Client: The target is the transcriptional regulator YqjI from Bacillota.

Target sequence: MAIEMFKRGSVEMLALLILNEDDAHGYRIVQEIKDRSDGRLIIKEGSLYPILYKLSDDGYIISQEDISETKLGRKRIRVIYSITPKGREHLIQLKEEYDIVHDSIRCIFERSKSL

Starting binder: SWDEAFERFEDRFDAFIDFYDDLRELLDNTDDDDDDIDEIIERLDERFFEKIRVFFDFRRFIERARD

The predicted pose of the binder on its target:
Amino acid sequence: MAIEMFKRGSVEMLALLILNEDDAHGYRIVQEIKDRSDGRLIIKEGSLYPILYKLSDDGYIISQEDISETKLGRKRIRVIYSITPKGREHLIQLKEEYDIVHDSIRCIFERSKSL
Amino acid sequence: SWDEAFERFEDRFDAFIDFYDDLRELLDNTDDDDDDIDEIIERLDERFFEKIRVFFDFRRFIERARD
């Protein structure tokens, strides 16, 4: 329960981080999080897309249709996401909040005699 | 009540997320060169995006009704 809540909050921040570097499709965001975490964070697309929708609804990202081709030349419409200036500000705030919580937890552990 | 209706709707949406992820994993592990598989994935994604939109529209409706 607590691990899942922590993971969800991290996914929002990490999705914004990846989009701050370059526009991306949802499948690319999933792959980047997995690759950069050495396989430790695996987010399924079904969990990601509602988060992206909420971020878009709040004005932190936008979605656009993007046209690609299959190997056989057939056109496919995919959604590509882009961060907004408001989203960039939100990313900075999320990172600061994460750092505060992380440092606080680290301090609690360091003051324990059992570890 | 509105809270009970949304809770049941949320449970059904969560179940659909699990179904979507299971089906996408199966399809993604199939040969990527198959246009029929790509078409199935495209249709599945379109239905899922529609479900997401409906979910958040209903959530906003419930939040306004409670206010």

Consultant: All structures and outcomes here are computed predictions, untested by experiment.

Client: The first mutant combines F13M, D21L and D33L. Binder Phe13 rests on target Pro50, Asp21 touches Lys44 and hydrogen-bonds to the Gly46 backbone, and Asp33 forms a salt bridge with Lys71. Which way would binding move?

Consultant: Sharply downward, the prediction says, with no reliable placement on the target. Leucine can form neither the hydrogen bond nor the salt bridge, which may matter, but no mutation can be singled out.

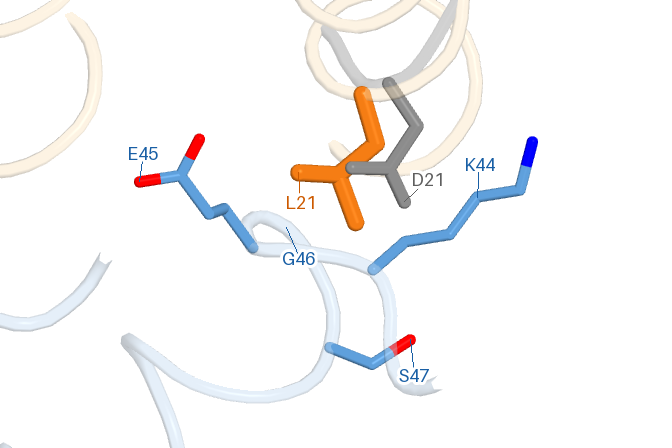
D21L, overlaid on the earlier pose near target Lys44, Glu45 and Gly46, with the old side chain gray, the new orange and target residues blue. These views use one predicted model apiece and draw its polar contacts as dashes; the text follows the consensus of the predictions, so the two can differ.

Client: Next come F13H, R24Y and E39A. Binder Phe13 meets target Pro50, while Arg24 pairs with Glu45 and Glu39 with Arg74. Is this a stronger binder?

Consultant: No, it is predicted to be far weaker, and its position is uncertain. Removing charge pairs while putting a more polar ring beside the proline could be costly in combination.

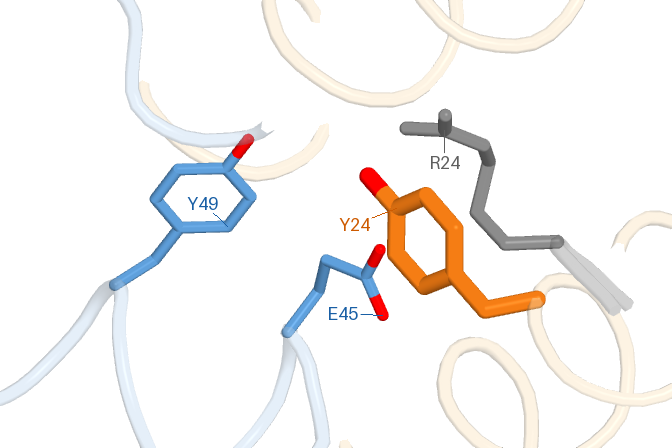
R24Y beside target Glu45 and Tyr49.

Client: Is E39Y alone, replacing that partner of target Arg74, a better binder than the start?

Consultant: Yes, it is predicted to be better, and it becomes the working design. Tyr39 only grazes Arg74, but binder Glu42 now pairs with that arginine and lies against target Arg76. The benefit probably comes from this rearrangement more than from the ring itself.

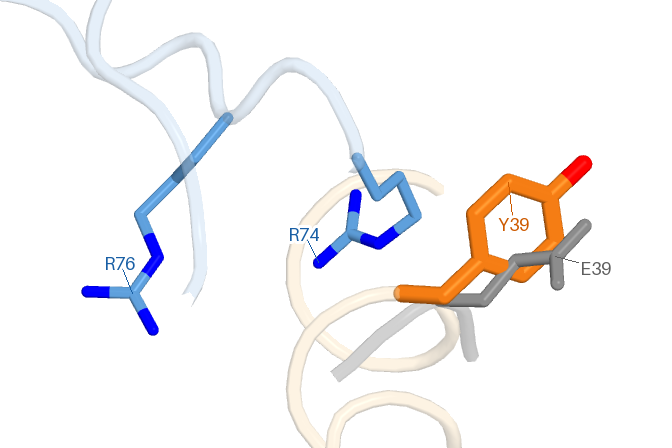
E39Y near target Arg74 and Arg76.

Client: Binder Tyr20 lies against target Glu45, Gly46 and Tyr49. Does Y20F help or hurt?

Consultant: It hurts badly in the prediction, leaving no trustworthy binding arrangement. Only the hydroxyl is removed, so I infer that this site wants a ring with a polar tip, though Tyr20's contacts show no hydrogen bond to confirm it.

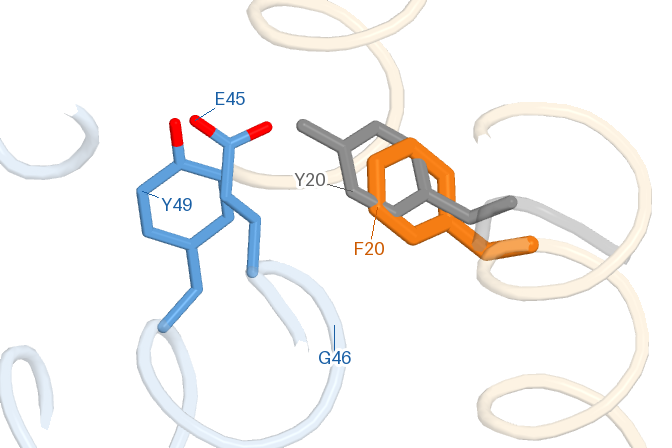
Y20F beside target Glu45, Gly46 and Tyr49.

Client: Take Y20T, D21E and F49I together. Binder Tyr20 and Asp21 both meet target Gly46, and binder Phe49 touches target Tyr49 and Val79. Is binding tighter or looser?

Consultant: It is expected to be much looser, with no dependable fit. Two aromatic rings disappear and the acid that bonds to the target backbone lengthens; any of these could be responsible.

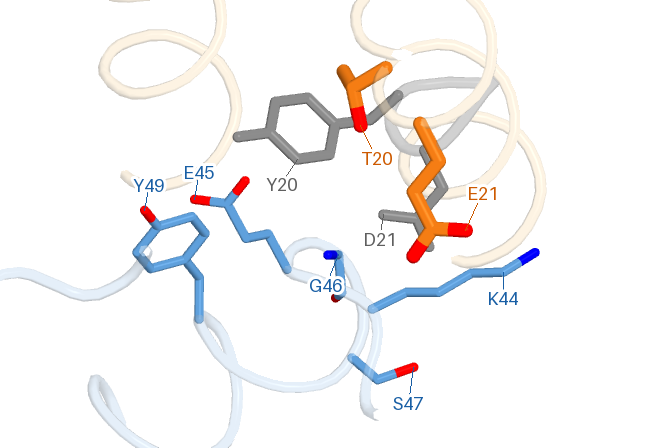
D21E and Y20T, overlaid on the earlier pose near target Lys44, Glu45, Gly46 and Tyr49.

Client: Binder Asp38 has a salt bridge to target Arg76. Would you tag D38L better, worse or a tie?

Consultant: Worse, as modelled. Leu38 settles against target Thr70, and binder Phe49 loses touch with target Val79. In this setting, the new nonpolar contact apparently does not repay the lost charge pair.

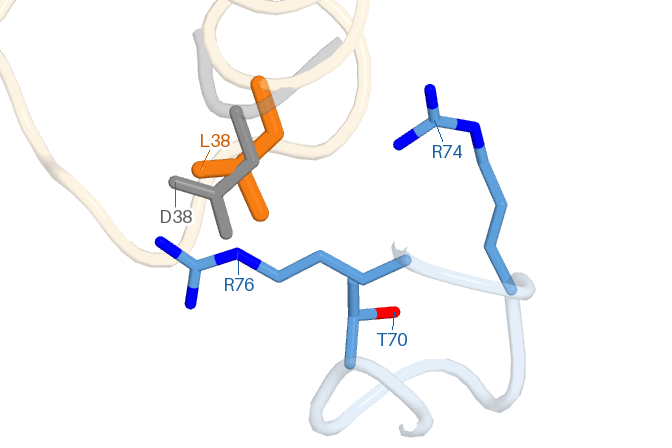
D38L among target Thr70, Arg74 and Arg76.

Client: Suppose the working design acquires Y39W, E42F and R60Y. Binder Tyr39 skims target Arg74, Glu42 engages Arg74 and Arg76, and Arg60 pairs with Asp57. Where does binding go?

Consultant: Most likely far downward, as no convincing complex is predicted. Aromatic rings replace charged partners at both ends of the interface, a plausible cause, though the individual effects are unresolved.

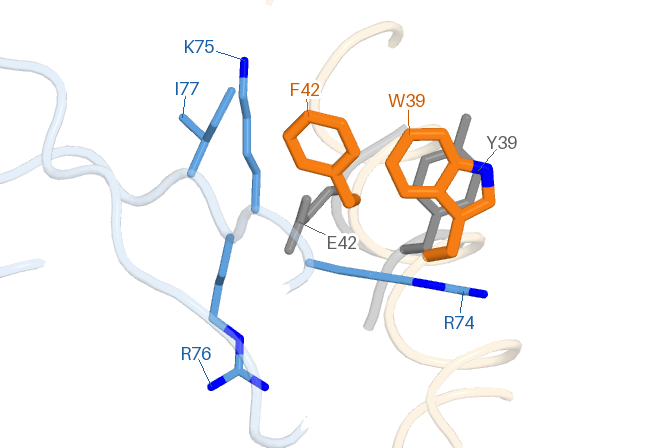
E42F and Y39W near target Arg74, Lys75, Arg76 and Ile77.

Client: Binder Arg53 leans on target Tyr53. Is the R53M mutant stronger?

Consultant: No, the prediction is much weaker binding, without a settled position. Methionine is also long but is uncharged, so arginine's flat, positive tip may matter against the ring. The contacts alone do not explain so large a drop.

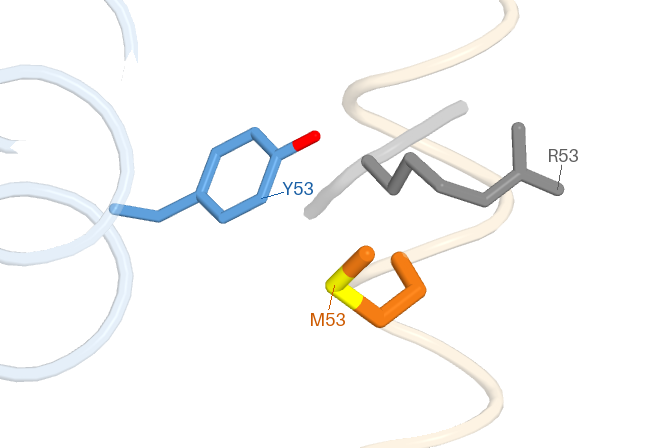
R53M beside target Tyr53.

Client: E42D shortens the binder acid that pairs with target Arg74 and touches Arg76. Is that a better binder?

Consultant: Yes, the prediction favors it, and it joins E39Y in the working design. Asp42 forms its salt bridge with Arg76, binder Asp36 picks up Arg74, and binder Asp38 now also rests against Arg76. The shorter side chain seems to distribute the acids better between the arginines.

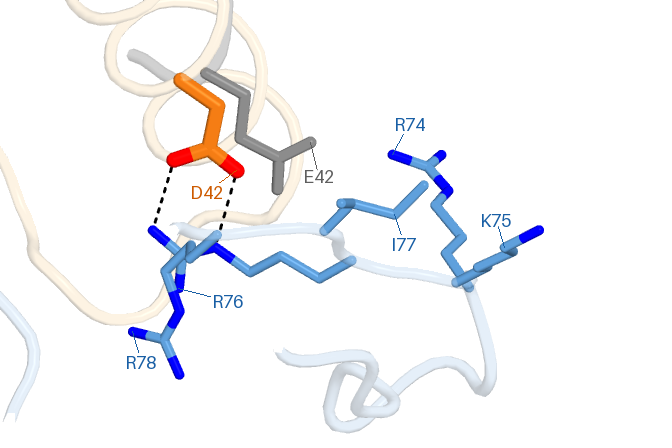
E42D near target Arg74, Arg76 and Arg78.

Client: Binder Phe48 covers target Gly46, Tyr49 and Pro50. Does F48Y help or hurt?

Consultant: It is predicted to hurt. Tyr48 gains a hydrogen bond to the Gly46 backbone and stays against Gly46 and Tyr49, but leaves Pro50. Covering the nonpolar proline is probably worth more than the added bond.

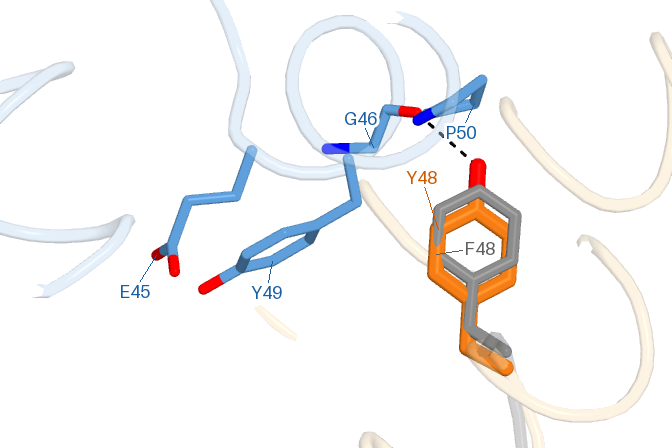
F48Y beside target Gly46, Tyr49 and Pro50.

Client: Consider R24K, D35E and D45E. Binder Arg24 pairs with target Glu45, Asp35 hydrogen-bonds to Thr70 and touches Leu72 and Arg74, and Asp45 just brushes Tyr49. Tighter or looser?

Consultant: Far looser, by the prediction. Lys24 keeps the salt bridge, and Glu35 gains one with Arg74 but leaves Thr70. The binder's new Glu45 sits near the target's Glu45, where repulsion is likely. Binder Tyr20 gains a hydrogen bond to target Glu45 but slips off Tyr49, and binder Phe49 loses Val79. The new polar bonds seem not to offset the disruption.

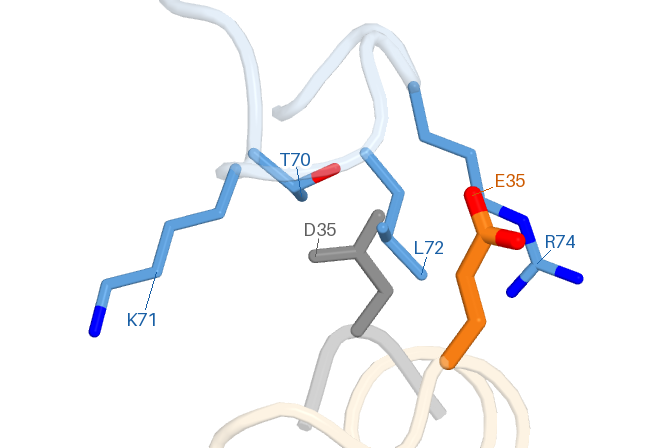
D35E among target Thr70, Lys71, Leu72 and Arg74.

Client: How would you tag F13L, F49M and F56W together? Binder Phe13 touches target Pro50, Phe49 touches Tyr49 and Val79, and Phe56 touches Tyr53 and Lys54.

Consultant: Much worse, as computed. Leu13 makes no lasting contact, Met49 meets Tyr49 and Tyr53 but not Val79, and Trp56 keeps the old partners. Binder Tyr20 and Ile52 both lose target Tyr49, suggesting that the central packing loosens under the combined changes.

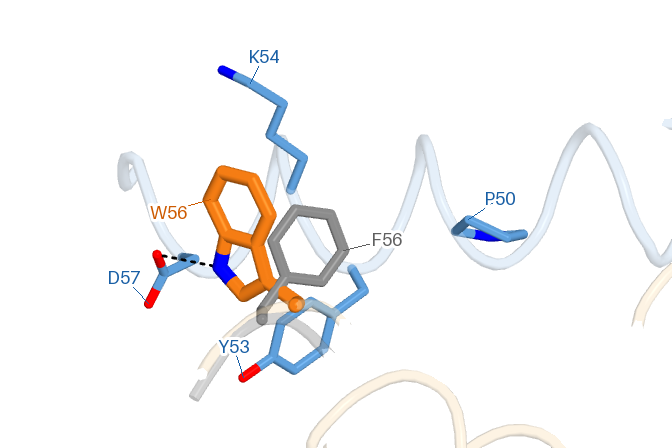
F56W near target Pro50, Tyr53 and Lys54.

Client: Binder Tyr39 now has no persistent target contact. Which way would Y39L move binding?

Consultant: Probably nowhere; the prediction stays about flat, so Tyr39 remains. Leu39 reaches target Thr70 and Arg74, while binder Asp33 loses its salt bridge to target Lys71. These may cancel, and a ring does not appear essential here.

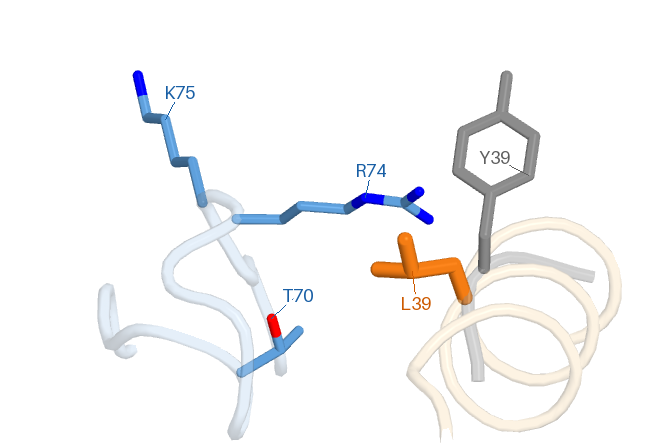
Y39L near target Thr70 and Arg74.

Client: Binder Asp42 lies against target Arg76 and pairs with its charge. Is D42Y stronger?

Consultant: No, it is modelled as weaker. Tyr42 touches target Ile77 instead, and binder Asp38 no longer packs against Arg76. This position seems to need an acid facing the arginines.

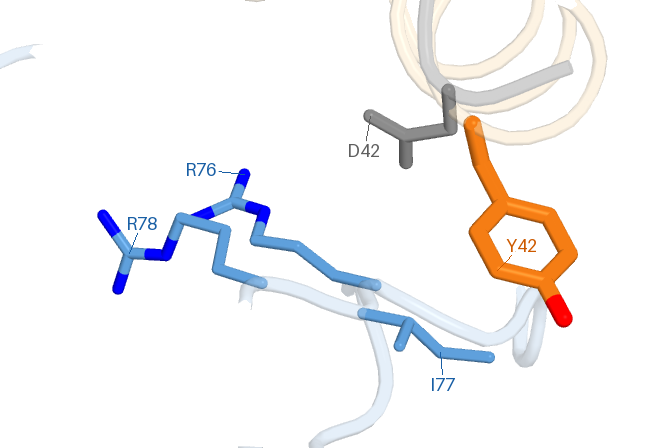
D42Y beside target Arg76, Ile77 and Arg78.

Client: Now take Y20S, D36E and R60A. Binder Tyr20 contacts target Glu45, Gly46 and Tyr49, while Asp36 pairs with Arg74 and Arg60 with Asp57. Is this a better binder?

Consultant: No, it is predicted to be far poorer, with no credible docking position. Serine has a hydroxyl but lacks tyrosine's reach and surface. That fits the other replacements of Tyr20, though the accompanying mutations may contribute.

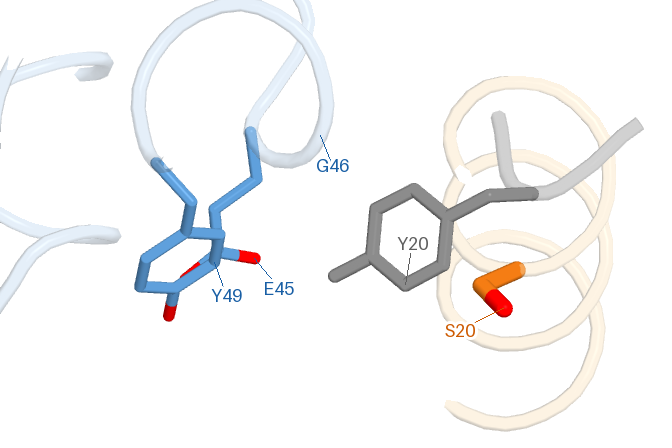
Y20S near target Glu45, Gly46 and Tyr49.

Client: Binder Ile52 nestles among target Tyr49, Pro50 and Tyr53. Does I52W help or hurt?

Consultant: It hurts greatly in the prediction, and the binder's placement becomes unreliable. Tryptophan is probably too bulky for a space that isoleucine already fills.

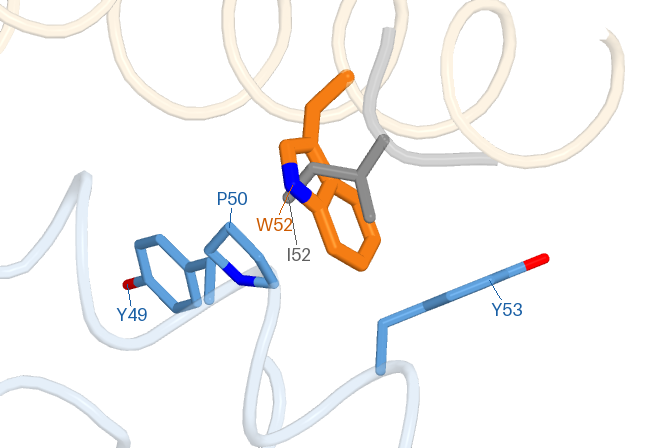
I52W among target Tyr49, Pro50 and Tyr53.

Client: What about D18E, D32E and D33E? Binder Asp18 and Asp32 make no consistent target contact, and Asp33 pairs with target Lys71. Tighter or looser?

Consultant: Neither; predicted binding is about the same, and the working design is unchanged. Glu18 and Glu32 stay clear of the target, and Glu33 only brushes Lys71, suggesting that this salt bridge contributes little.

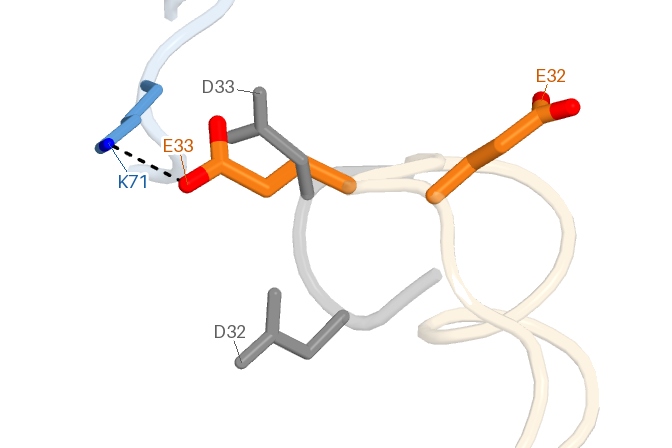
D33E and D32E near target Lys71.

Client: Please tag the mutant with R24K, D28R and D38L. Binder Arg24 pairs with target Glu45, Asp28 sits near that same negative charge, and Asp38 touches and pairs with Arg76.

Consultant: Better, by the prediction, so all three are kept. Lys24 preserves the salt bridge, while Arg28 adds another to Glu45 and lies against target Tyr27. Leu38 rests on Arg76, although binder Asp45 now comes close to target Glu45.

Turning repulsion into attraction at position 28 is an appealing explanation, but D28R is never tried alone. D38L by itself lowers predicted binding in the earlier Glu42 design; here, Asp42 may cover its lost pairing with Arg76.

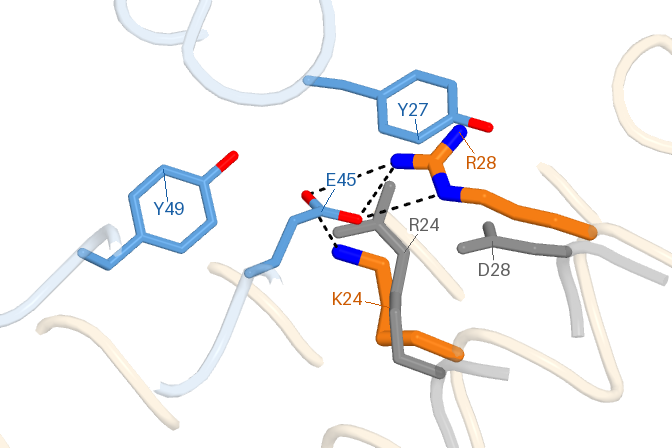
R24K and D28R near target Tyr27, Glu45 and Tyr49.

Client: Which design is best overall?

Consultant: That one, carrying R24K, D28R, D38L, E39Y and E42D. It is predicted to bind far better than the start, with a confidently modelled interface.

Final binder: SWDEAFERFEDRFDAFIDFYDDLKELLRNTDDDDDDILYIIDRLDERFFEKIRVFFDFRRFIERARD

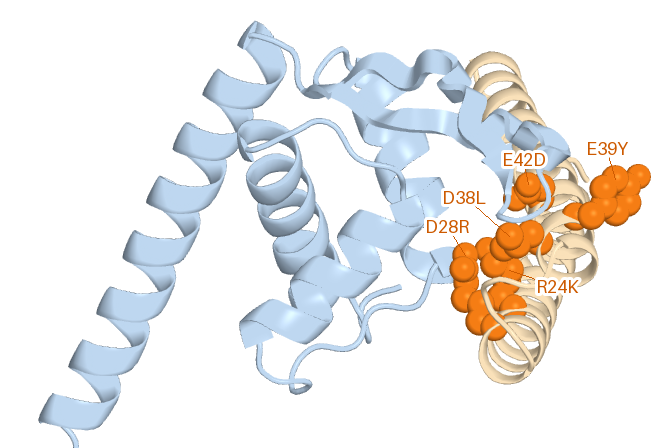
The whole final complex, with the target pale blue, the binder pale orange and side chains that differ from the start as orange spheres.

Client: What does this target want from a binder?

Consultant: The predictions favor close packing along the target helix bearing Gly46, Tyr49, Pro50 and Tyr53. Single mutations support keeping binder Tyr20 with its hydroxyl, Phe48 without one, a compact Ile52 and a charged Arg53. Ile17, Phe49 and Phe56 complete that surface, and Asp21 bonds to the target backbone, though none of these is tested alone.

Around this core, the predictions favor complementary charge: positive binder residues at 24 and 28 facing target Glu45, a short acid at 42 facing Arg76, and Arg60 facing Asp57. Binder Asp35 supplies a hydrogen bond to target Thr70. Positions 18, 32 and 33 tolerate a longer acid, and 39 accepts tyrosine or leucine.

They argue against excess bulk at 52, an aromatic ring at 42, and trading central packing for extra polar bonds. Crowding target Glu45 with more acid also looks unfavorable, though that evidence comes only from combined mutations.